The surface covered by this nanobody includes an arginine-rich helix, the strand that follows it, and a neighbouring helix that presents tryptophan and leucine. It belongs to a Crp/Fnr family transcriptional regulator from Lentzea. All structures and binding effects here are computed, and only experiments could confirm them.

Target sequence: MESTVAPQLLAPQPPAPQPLTPQRLAVQRPVLTPAQESWRRFARSLEPVEFGRGDVLLRLGVPTEELFVLRSGKAKTCVTSSDGRELVLDFHCANEVVVEPTLFDAAPSVSTTVAITDVRAGRISRADLTKWLVLCPEITERLLGCIARRQRESHRMRMDVVQLDAPARLAKALLRLAGRFGSDRFGTDRRGSLLMVEDLTQEELGQYVGSRRDTVNKTLADFAQRGWISIERKSIFLTDPAQLSRRVRVGMPAVPKQR

Starting nanobody: QVQLQESGGGLVQPGSSLRLSCAASGFTFSKYVMHWVRQAPGKGPEWVSSIIWDGLLANYATSVKGRFSISRDNPSKTLYLQMNSLRPEDSAVYYCARDTDDDDDWFYDWLKYRGQGTQVTVSS

Structure prediction before any mutation:
Amino acid sequence: MESTVAPQLLAPQPPAPQPLTPQRLAVQRPVLTPAQESWRRFARSLEPVEFGRGDVLLRLGVPTEELFVLRSGKAKTCVTSSDGRELVLDFHCANEVVVEPTLFDAAPSVSTTVAITDVRAGRISRADLTKWLVLCPEITERLLGCIARRQRESHRMRMDVVQLDAPARLAKALLRLAGRFGSDRFGTDRRGSLLMVEDLTQEELGQYVGSRRDTVNKTLADFAQRGWISIERKSIFLTDPAQLSRRVRVGMPAVPKQR
Amino acid sequence: QVQLQESGGGLVQPGSSLRLSCAASGFTFSKYVMHWVRQAPGKGPEWVSSIIWDGLLANYATSVKGRFSISRDNPSKTLYLQMNSLRPEDSAVYYCARDTDDDDDWFYDWLKYRGQGTQVTVSS
């Protein structure tokens, strides 16, 4: 019944009346700075690769020889603790880079990155990337910024486990992820610009915030009952981000009044 | 309006060389990343190489790296692909493609602005 997607790569697909997606109804592209334009053109010159859901982009213990720039879809970077539990270190979405810092010292990868949806990406080897880094300092600055931001977020999340309860960590995660995912996705509920998180399972969210799936489930149900979020299929819409932000600032379990 | 015309294909023996050309018109050639894409019978399109607008940087598919060289001549609005050490698996129709400004799906981008292609056949 379901056809493969391979025929869509053989010829131009007629643009059917599709749901509002970035590639079909992308509003006028914003005016890009010279650095943003360089990054876009770098990304568009890379070798195209595709990953199906569950495919591995970077594998634990294998020397990393390449970097990916995501064009569509989502991936996660995860580690397995010695007792077999899986933790999610980060998620990745369109226009984000999948890179292990060990790429630059030829060390084995310390984590695994796997596609959680179908993914389209550009890839480049370390050797070829080096030419770009020398000749295009804008690319170097962009990659350093990505790594620095990830380091800051990693430190912040470590403090959150110490300072925040599980509902607060989940609320904070939803706000962060929606900011990253929503800028590249066309939200449809009420036809406006929406903050939303999609394509992630509750188990993956738990692995990200350091909480069990059933706790995530109960917390999301509570947020929905309070009207702070709305859950539709695999999408979580942040209907009251101010209240989610307030829940983070309280830091302790509380029973706030409904807004 | 965008017009791309590939030439230089042919039938050759393994180990041979060919140089493909692509004449471009209808757009400001020097402002665009240009691509070579190939398609063998019964297979989907395969990206081969890209070159940035000033010709200084290029990327290659792993399967052709070290054997193929992309270049461009902006004054004559011509894109080239030098193919050395040809193998039977290089047999395909080769398309010249222009990048686009406004589409985030870059597989779809290079299918949008391409020529009619030139056949390369490498047979033993």
């Amino acid at each position: 019944m379901e056809s493969t997607v391979a025929p869509q790569l053989l010829a131009p697909q007629p643009p059917a009346p599709q749901p509002l997606t970035p590639q079909r109804l992308a509003v006028q592209r914003p005016v890009l700075t010279p650095a943003q334009e360089s990054w876009r053109r770098f990304a568009r010159s890379l070798e195209p690769v595709e990953f199906g859901r569950g495919d591995v982009l970077l594998r634990l213990g294998v020397p990393t020889e390449e970097l990916f720039v995501l064009r569509s879809g989502k991936a996660k970077t995860c580690v397995t603790s010695s007792d077999g539990r899986e933790l999610v270190l980060d998620f990745h979405c369109a226009n984000e880079v999948v890179v292990e810092p060990t790429l630059f010292d030829a060390a084995p990868s310390v984590s695994t990155t796997v596609a959680i949806t179908d993914v389209r990406a550009g890839r480049i080897s370390r050797a070829d990337l080096t030419k770009w880094l020398v000749l295009c300092p804008e690319i170097t600055e962009r990659l350093l910024g990505c790594i620095a931001r990830r380091q800051r977020e990693s430190h912040r999340m470590r403090m959150d486990v110490v300072q925040l309860d599980a509902p607060a960590r989940l609320a904070k995660a939803l706000l962060r992820l929606a900011g990253r995912f929503g800028s590249d996705r066309f939200g449809t509920d009420r036809r406006g610009s929406l903050l939303m998180v999609e394509d992630l399972t509750q188990e993956e969210l738990g692995q990200y915030v350091g909480s069990r799936r059933d706790t995530v489930n109960k917390t999301l149900a509570d947020f929905a009952q309070r009207g702070w979020i709305s859950i539709e299929r695999k999408s979580i819409f942040l209907t009251d981000p101010a209240q989610l932000s307030r829940r983070v600032r309280v830091g302790m379990p509380a029973v706030p009044k409904q807004r | 309006q965008v017009q791309l015309q590939e030439s230089g294909g042919g039938l050759v023996q393994p180990g041979s060389s060919l140089r493909l050309s692509c004449a471009a018109s209808g757009f400001t050639f020097s402002k665009y990343v240009m691509h070579w894409v190939r398609q063998a019978p019964g297979k989907g399109p395969e990206w081969v190489s890209s070159i940035i607008w000033d010709g200084l940087l290029a990327n290659y598919a792993t399967s052709v790296k070290g054997r193929f060289s992309i270049s461009r001549d902006n004054p004559s609005k011509t894109l080239y692909l030098q193919m050395n050490s040809l193998r039977p698996e290089d047999s395909a129709v080769y398309y010249c493609a222009r990048d686009t400004d406004d589409d985030d799906d870059w597989f779809y981008d290079w299918l949008k602005y391409r020529g009619q292609g030139t056949q390369v056949t490498v047979s033993s």

Numbering is sequential along each chain rather than by an antibody scheme, and all mutations are in the binder. At the start, binder CDR2 lies against target R41, S45, W132 and L135, while CDR3 aspartates pair with target R29 and R44.

The first trial, D99N with L111A, is expected to reduce affinity. Binder D99 in CDR3 forms a salt bridge with target R44, which neutral asparagine cannot reproduce, whereas binder L111 only grazes target Q8. Lost charge is a plausible cause, but the mutations come together and the variant has no reliable bound structure.

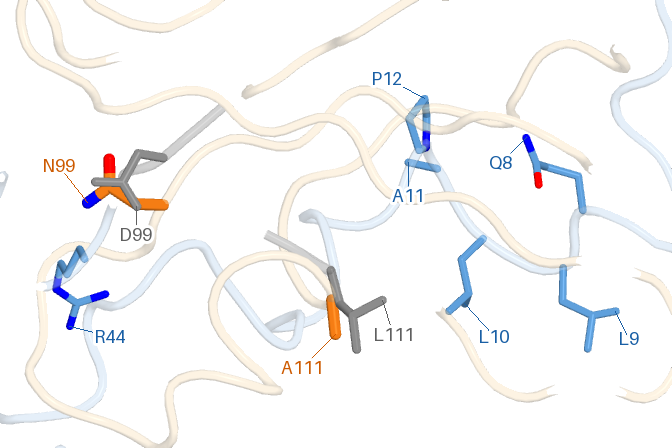
D99N and L111A with target Q8, L10 and R44, showing old side chains in gray, new ones in orange and target residues in blue. Dashes in these pictures mark polar contacts in a single prediction; some don't hold up in repeat predictions, and the text doesn't count them.

Trial 2 combines D102F and F107N in CDR3, and predicted affinity is about unchanged. Position 102 trades a salt bridge with target R29 for packing against P30, L32 and R40, while position 107 gives up its packing against target P48 and R120. The binder shifts and gains contacts elsewhere, so gains and losses may cancel. The starting design is kept.

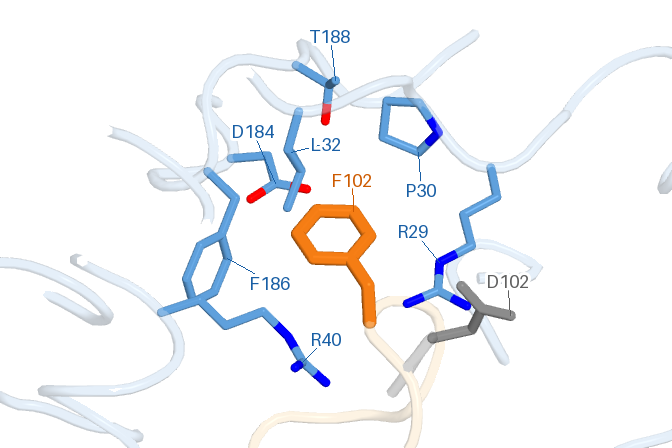
D102F with target R29, P30, L32 and R40.

In trial 3, L57M with Y108N comes out ahead in the prediction. The flexible methionine in CDR2 keeps leucine's contacts with target W132 and L135 and also reaches K131. Position 108 in CDR3 has no lasting contact before or after. The binder also shifts, bringing CDR1 against target R41 and S45. Neither mutation can be credited alone, and both enter the best design so far.

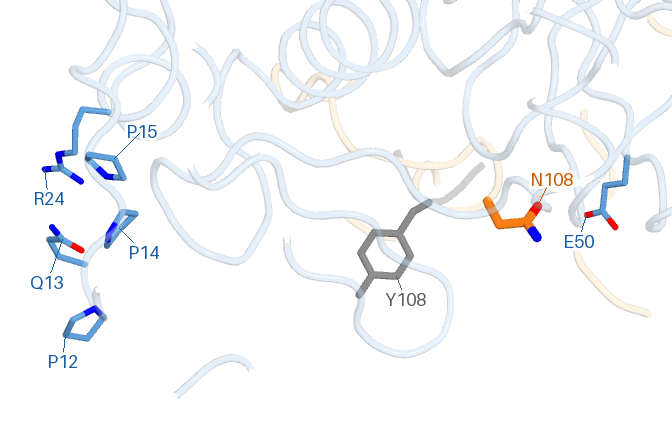
Y108N with target P12, Q13, R24 and E50.

Trial 4, D104F with D105Q, leaves the modelled interaction about as strong as before. In CDR3, position 104 goes from brushing target R185 to brushing D184 and F186, and position 105 has no steady partner either way. Such marginal contacts probably contribute little, and the mutations are not kept.

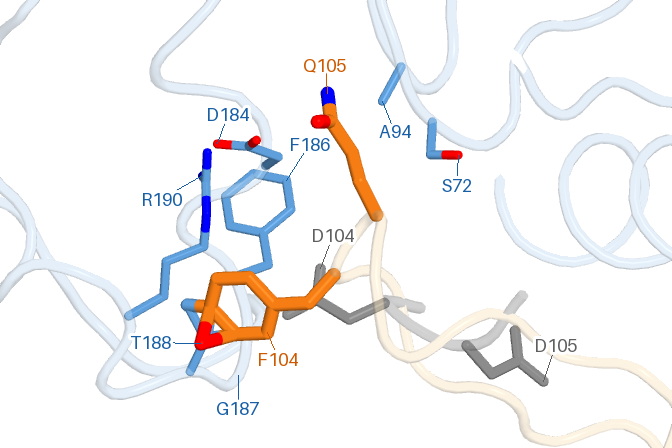
D104F and D105Q with target D184, F186 and R190.

With S50T and N59Q in trial 5, the modelled interaction gets much weaker. Both original CDR2 residues rest against target S45, and binder N59 hydrogen bonds to its backbone and side chain. Larger residues may crowd this spot, although the variant cannot be placed with confidence.

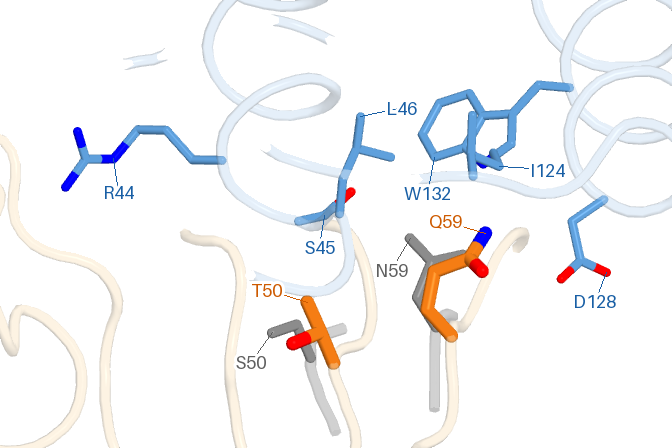
S50T and N59Q with target S45, L46 and W132.

Trial 6, F107Q, comes out roughly level in the prediction and is set aside. In the best design so far, this phenylalanine only skims target R71 and R120, and glutamine still skims R120, so there may be little to lose. A shift also brings binder framework residues Q39 and Y95 against target L10.

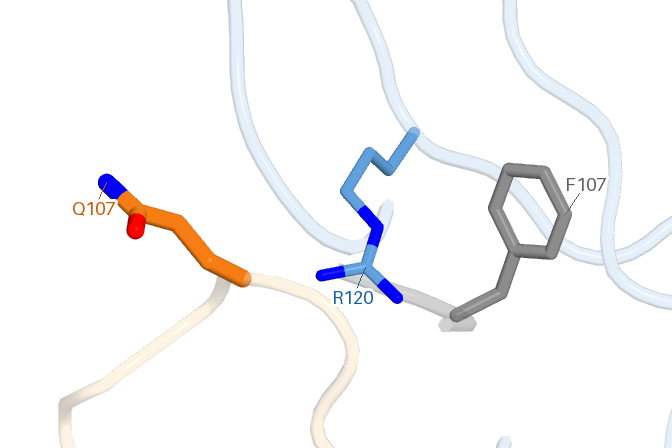
F107Q with target R120, the old binder superimposed on the new pose.

Trial 7 pairs S50R with T100N and is expected to reduce affinity greatly. Binder S50 sits against target S45, where arginine would add bulk and positive charge beside an already basic helix. Binder T100 in CDR3 hydrogen bonds to target R44, and that bond may suffer too. No dependable structure emerges to distinguish these explanations.

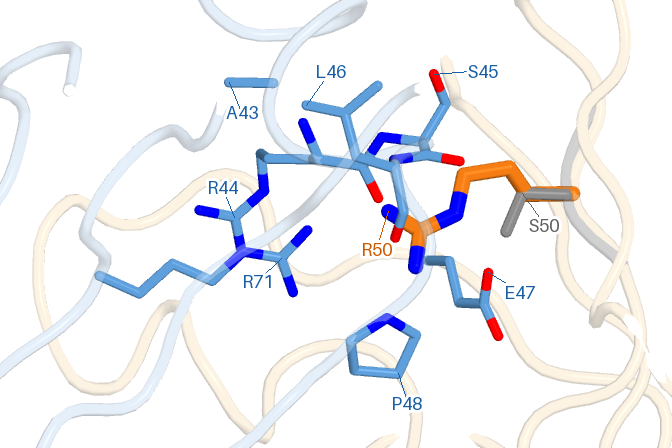
S50R with target R44, S45 and E47, the variant superimposed on the earlier design's pose.

N59S and D99S, in trial 8, come out far behind in the prediction. Serine may be too short to match the hydrogen bonds of binder N59 to target S45, and it lacks the charge that pairs binder D99 with target R44. The new contacts are unknown because the variant's placement is uncertain.

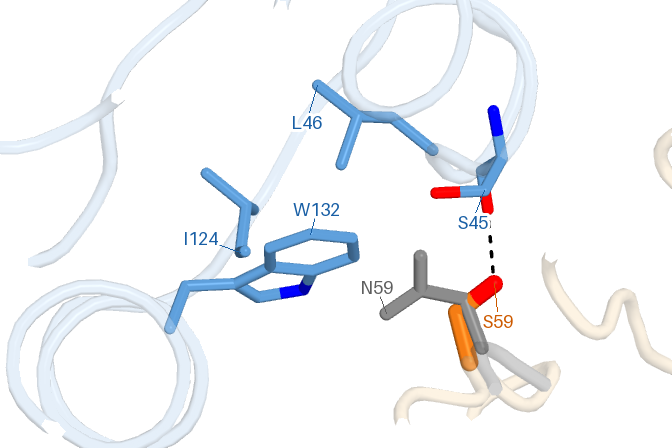
N59S with target S45, L46, I124 and W132.

Trial 9 introduces Y32E and H35A in CDR1, and the modelled interaction gets weaker. Their light contacts with target R41 and R44, respectively, disappear. As the binder shifts, its T100 loses the hydrogen bond to target R44 and its W110 leaves target P48, although binder D109 gains a salt bridge to R44. The original residues may help position the neighbouring CDR3.

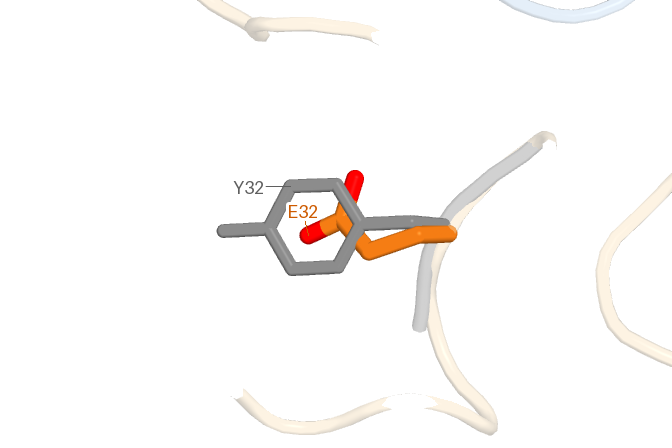
Y32E, with the old binder superimposed on the new pose and no target residue near enough to draw.

In trial 10, N59M with D104G is expected to reduce affinity sharply. Methionine cannot replace the amide's hydrogen bonds to target S45. Binder D104 has only a glancing contact with target R185, though glycine could loosen the loop. Without a trustworthy bound structure, both remain inferences.

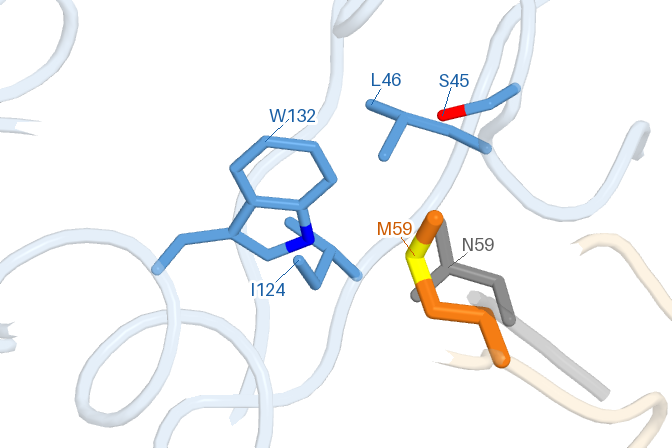
N59M with target S45, L46, I124 and W132.

Trial 11 makes N59Q alone, which falls far behind in the prediction and yields no reliable placement. Glutamine retains the amide but adds a methylene group, suggesting that hydrogen bonding to target S45 depends on exact reach. This mutation could by itself account for trial 5.

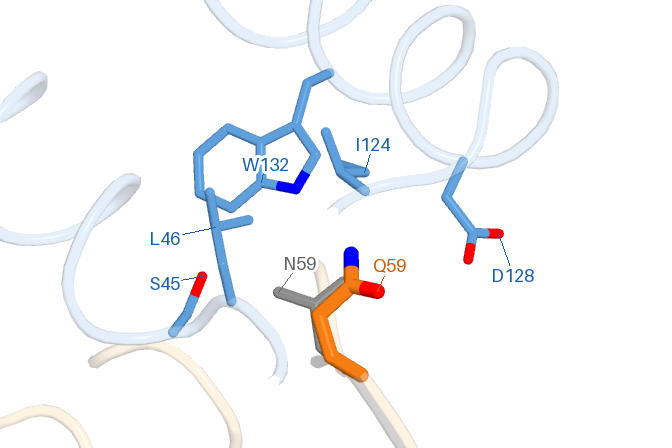
N59Q with target S45, L46, D128 and W132.

Trial 12 makes W53P in CDR2, which is expected to enhance affinity greatly. Tryptophan lies against target S38 and R41, while proline keeps only the R41 contact, so the contacts do not explain the gain. Proline restricts the backbone and may hold the loop in a suitable shape. The mutation joins the best design so far.

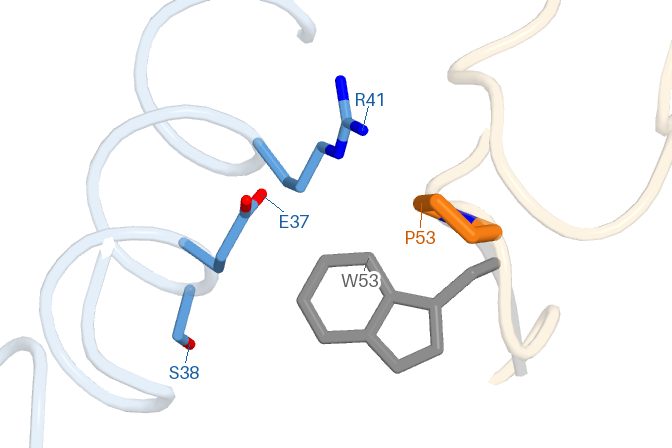
W53P with target E37, S38 and R41.

I52V with D105Y, in trial 13, makes little difference to predicted affinity. The shorter valine in CDR2 keeps target W132 but loses R41. Tyrosine just reaches target R71, where aspartate had no steady partner, and a shift brings binder W106 against target R120. These small changes may balance, and neither mutation is retained.

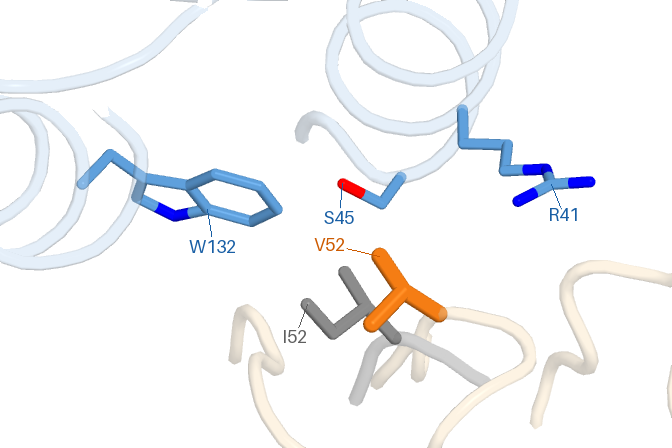
I52V with target R41, S45 and W132.

Trial 14 combines N59S and D109W, and the modelled interaction becomes much weaker. Serine keeps the hydrogen bond to the backbone of target S45 but loses those to the S45 and W132 side chains, along with packing against W132. Position 109 in CDR3 exchanges a faint contact with target R120 for faint ones with R44 and R71, and binder T100 switches its hydrogen bonding from target R44 to R40. Position 59 is the likelier cause, though it is not isolated here.

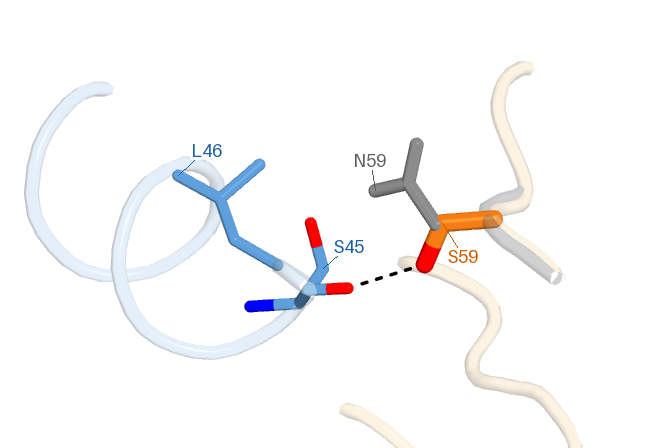
N59S with target S45 and L46, the old binder superimposed on the new pose.

In trial 15, V33L with D109S comes out ahead in the prediction. The longer leucine in CDR1 keeps valine's contacts with target R41 and S45 and adds R44, plausibly using the arginines' nonpolar stems. Position 109 moves from grazing target R120 to grazing R44. The binder shifts, so its T62 hydrogen bonds to target E47 and its K65 packs against target D128, while its D99 loses packing against R44 but keeps the salt bridge. Both mutations are kept, with their separate effects unresolved.

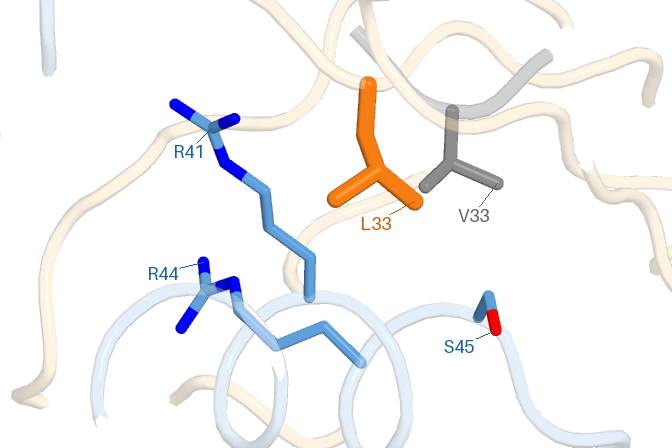
V33L with target R41, R44 and S45.

The best design overall carries V33L, W53P, L57M, Y108N and D109S, and is far ahead of the start in the prediction.

Final nanobody: QVQLQESGGGLVQPGSSLRLSCAASGFTFSKYLMHWVRQAPGKGPEWVSSIIPDGLMANYATSVKGRFSISRDNPSKTLYLQMNSLRPEDSAVYYCARDTDDDDDWFNSWLKYRGQGTQVTVSS

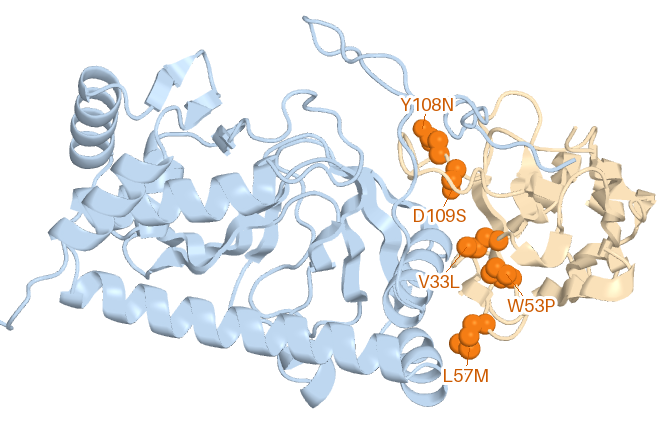
The whole final complex, with the target pale blue, the binder pale orange and side chains that differ from the start as orange spheres.

Against this target, the predictions favor asparagine at binder position 59, hydrogen bonded to target S45 and W132. Every variant that replaces it falls far behind. Around it they favor proline at 53 and hydrophobic side chains: leucine at 33 against the basic helix, isoleucine or valine at 52, and methionine at 57 against target W132 and L135. The evidence for 33 and 57 comes from paired mutations.

In the favored model, binder D99, D101 and D103 supply negative charge for target R29, R40 and R44, with binder T100 hydrogen bonding to R44. The aromatic binder residues W47, F107 and W110 cover the strand around target P48, although 107 tolerates substitution in earlier designs, as do 104 and 105. The clearest thing to avoid is changing the length or chemistry of binder N59. With less certainty, the predictions also argue against enlarging binder S50, neutralizing D99, or replacing Y32 and H35 together.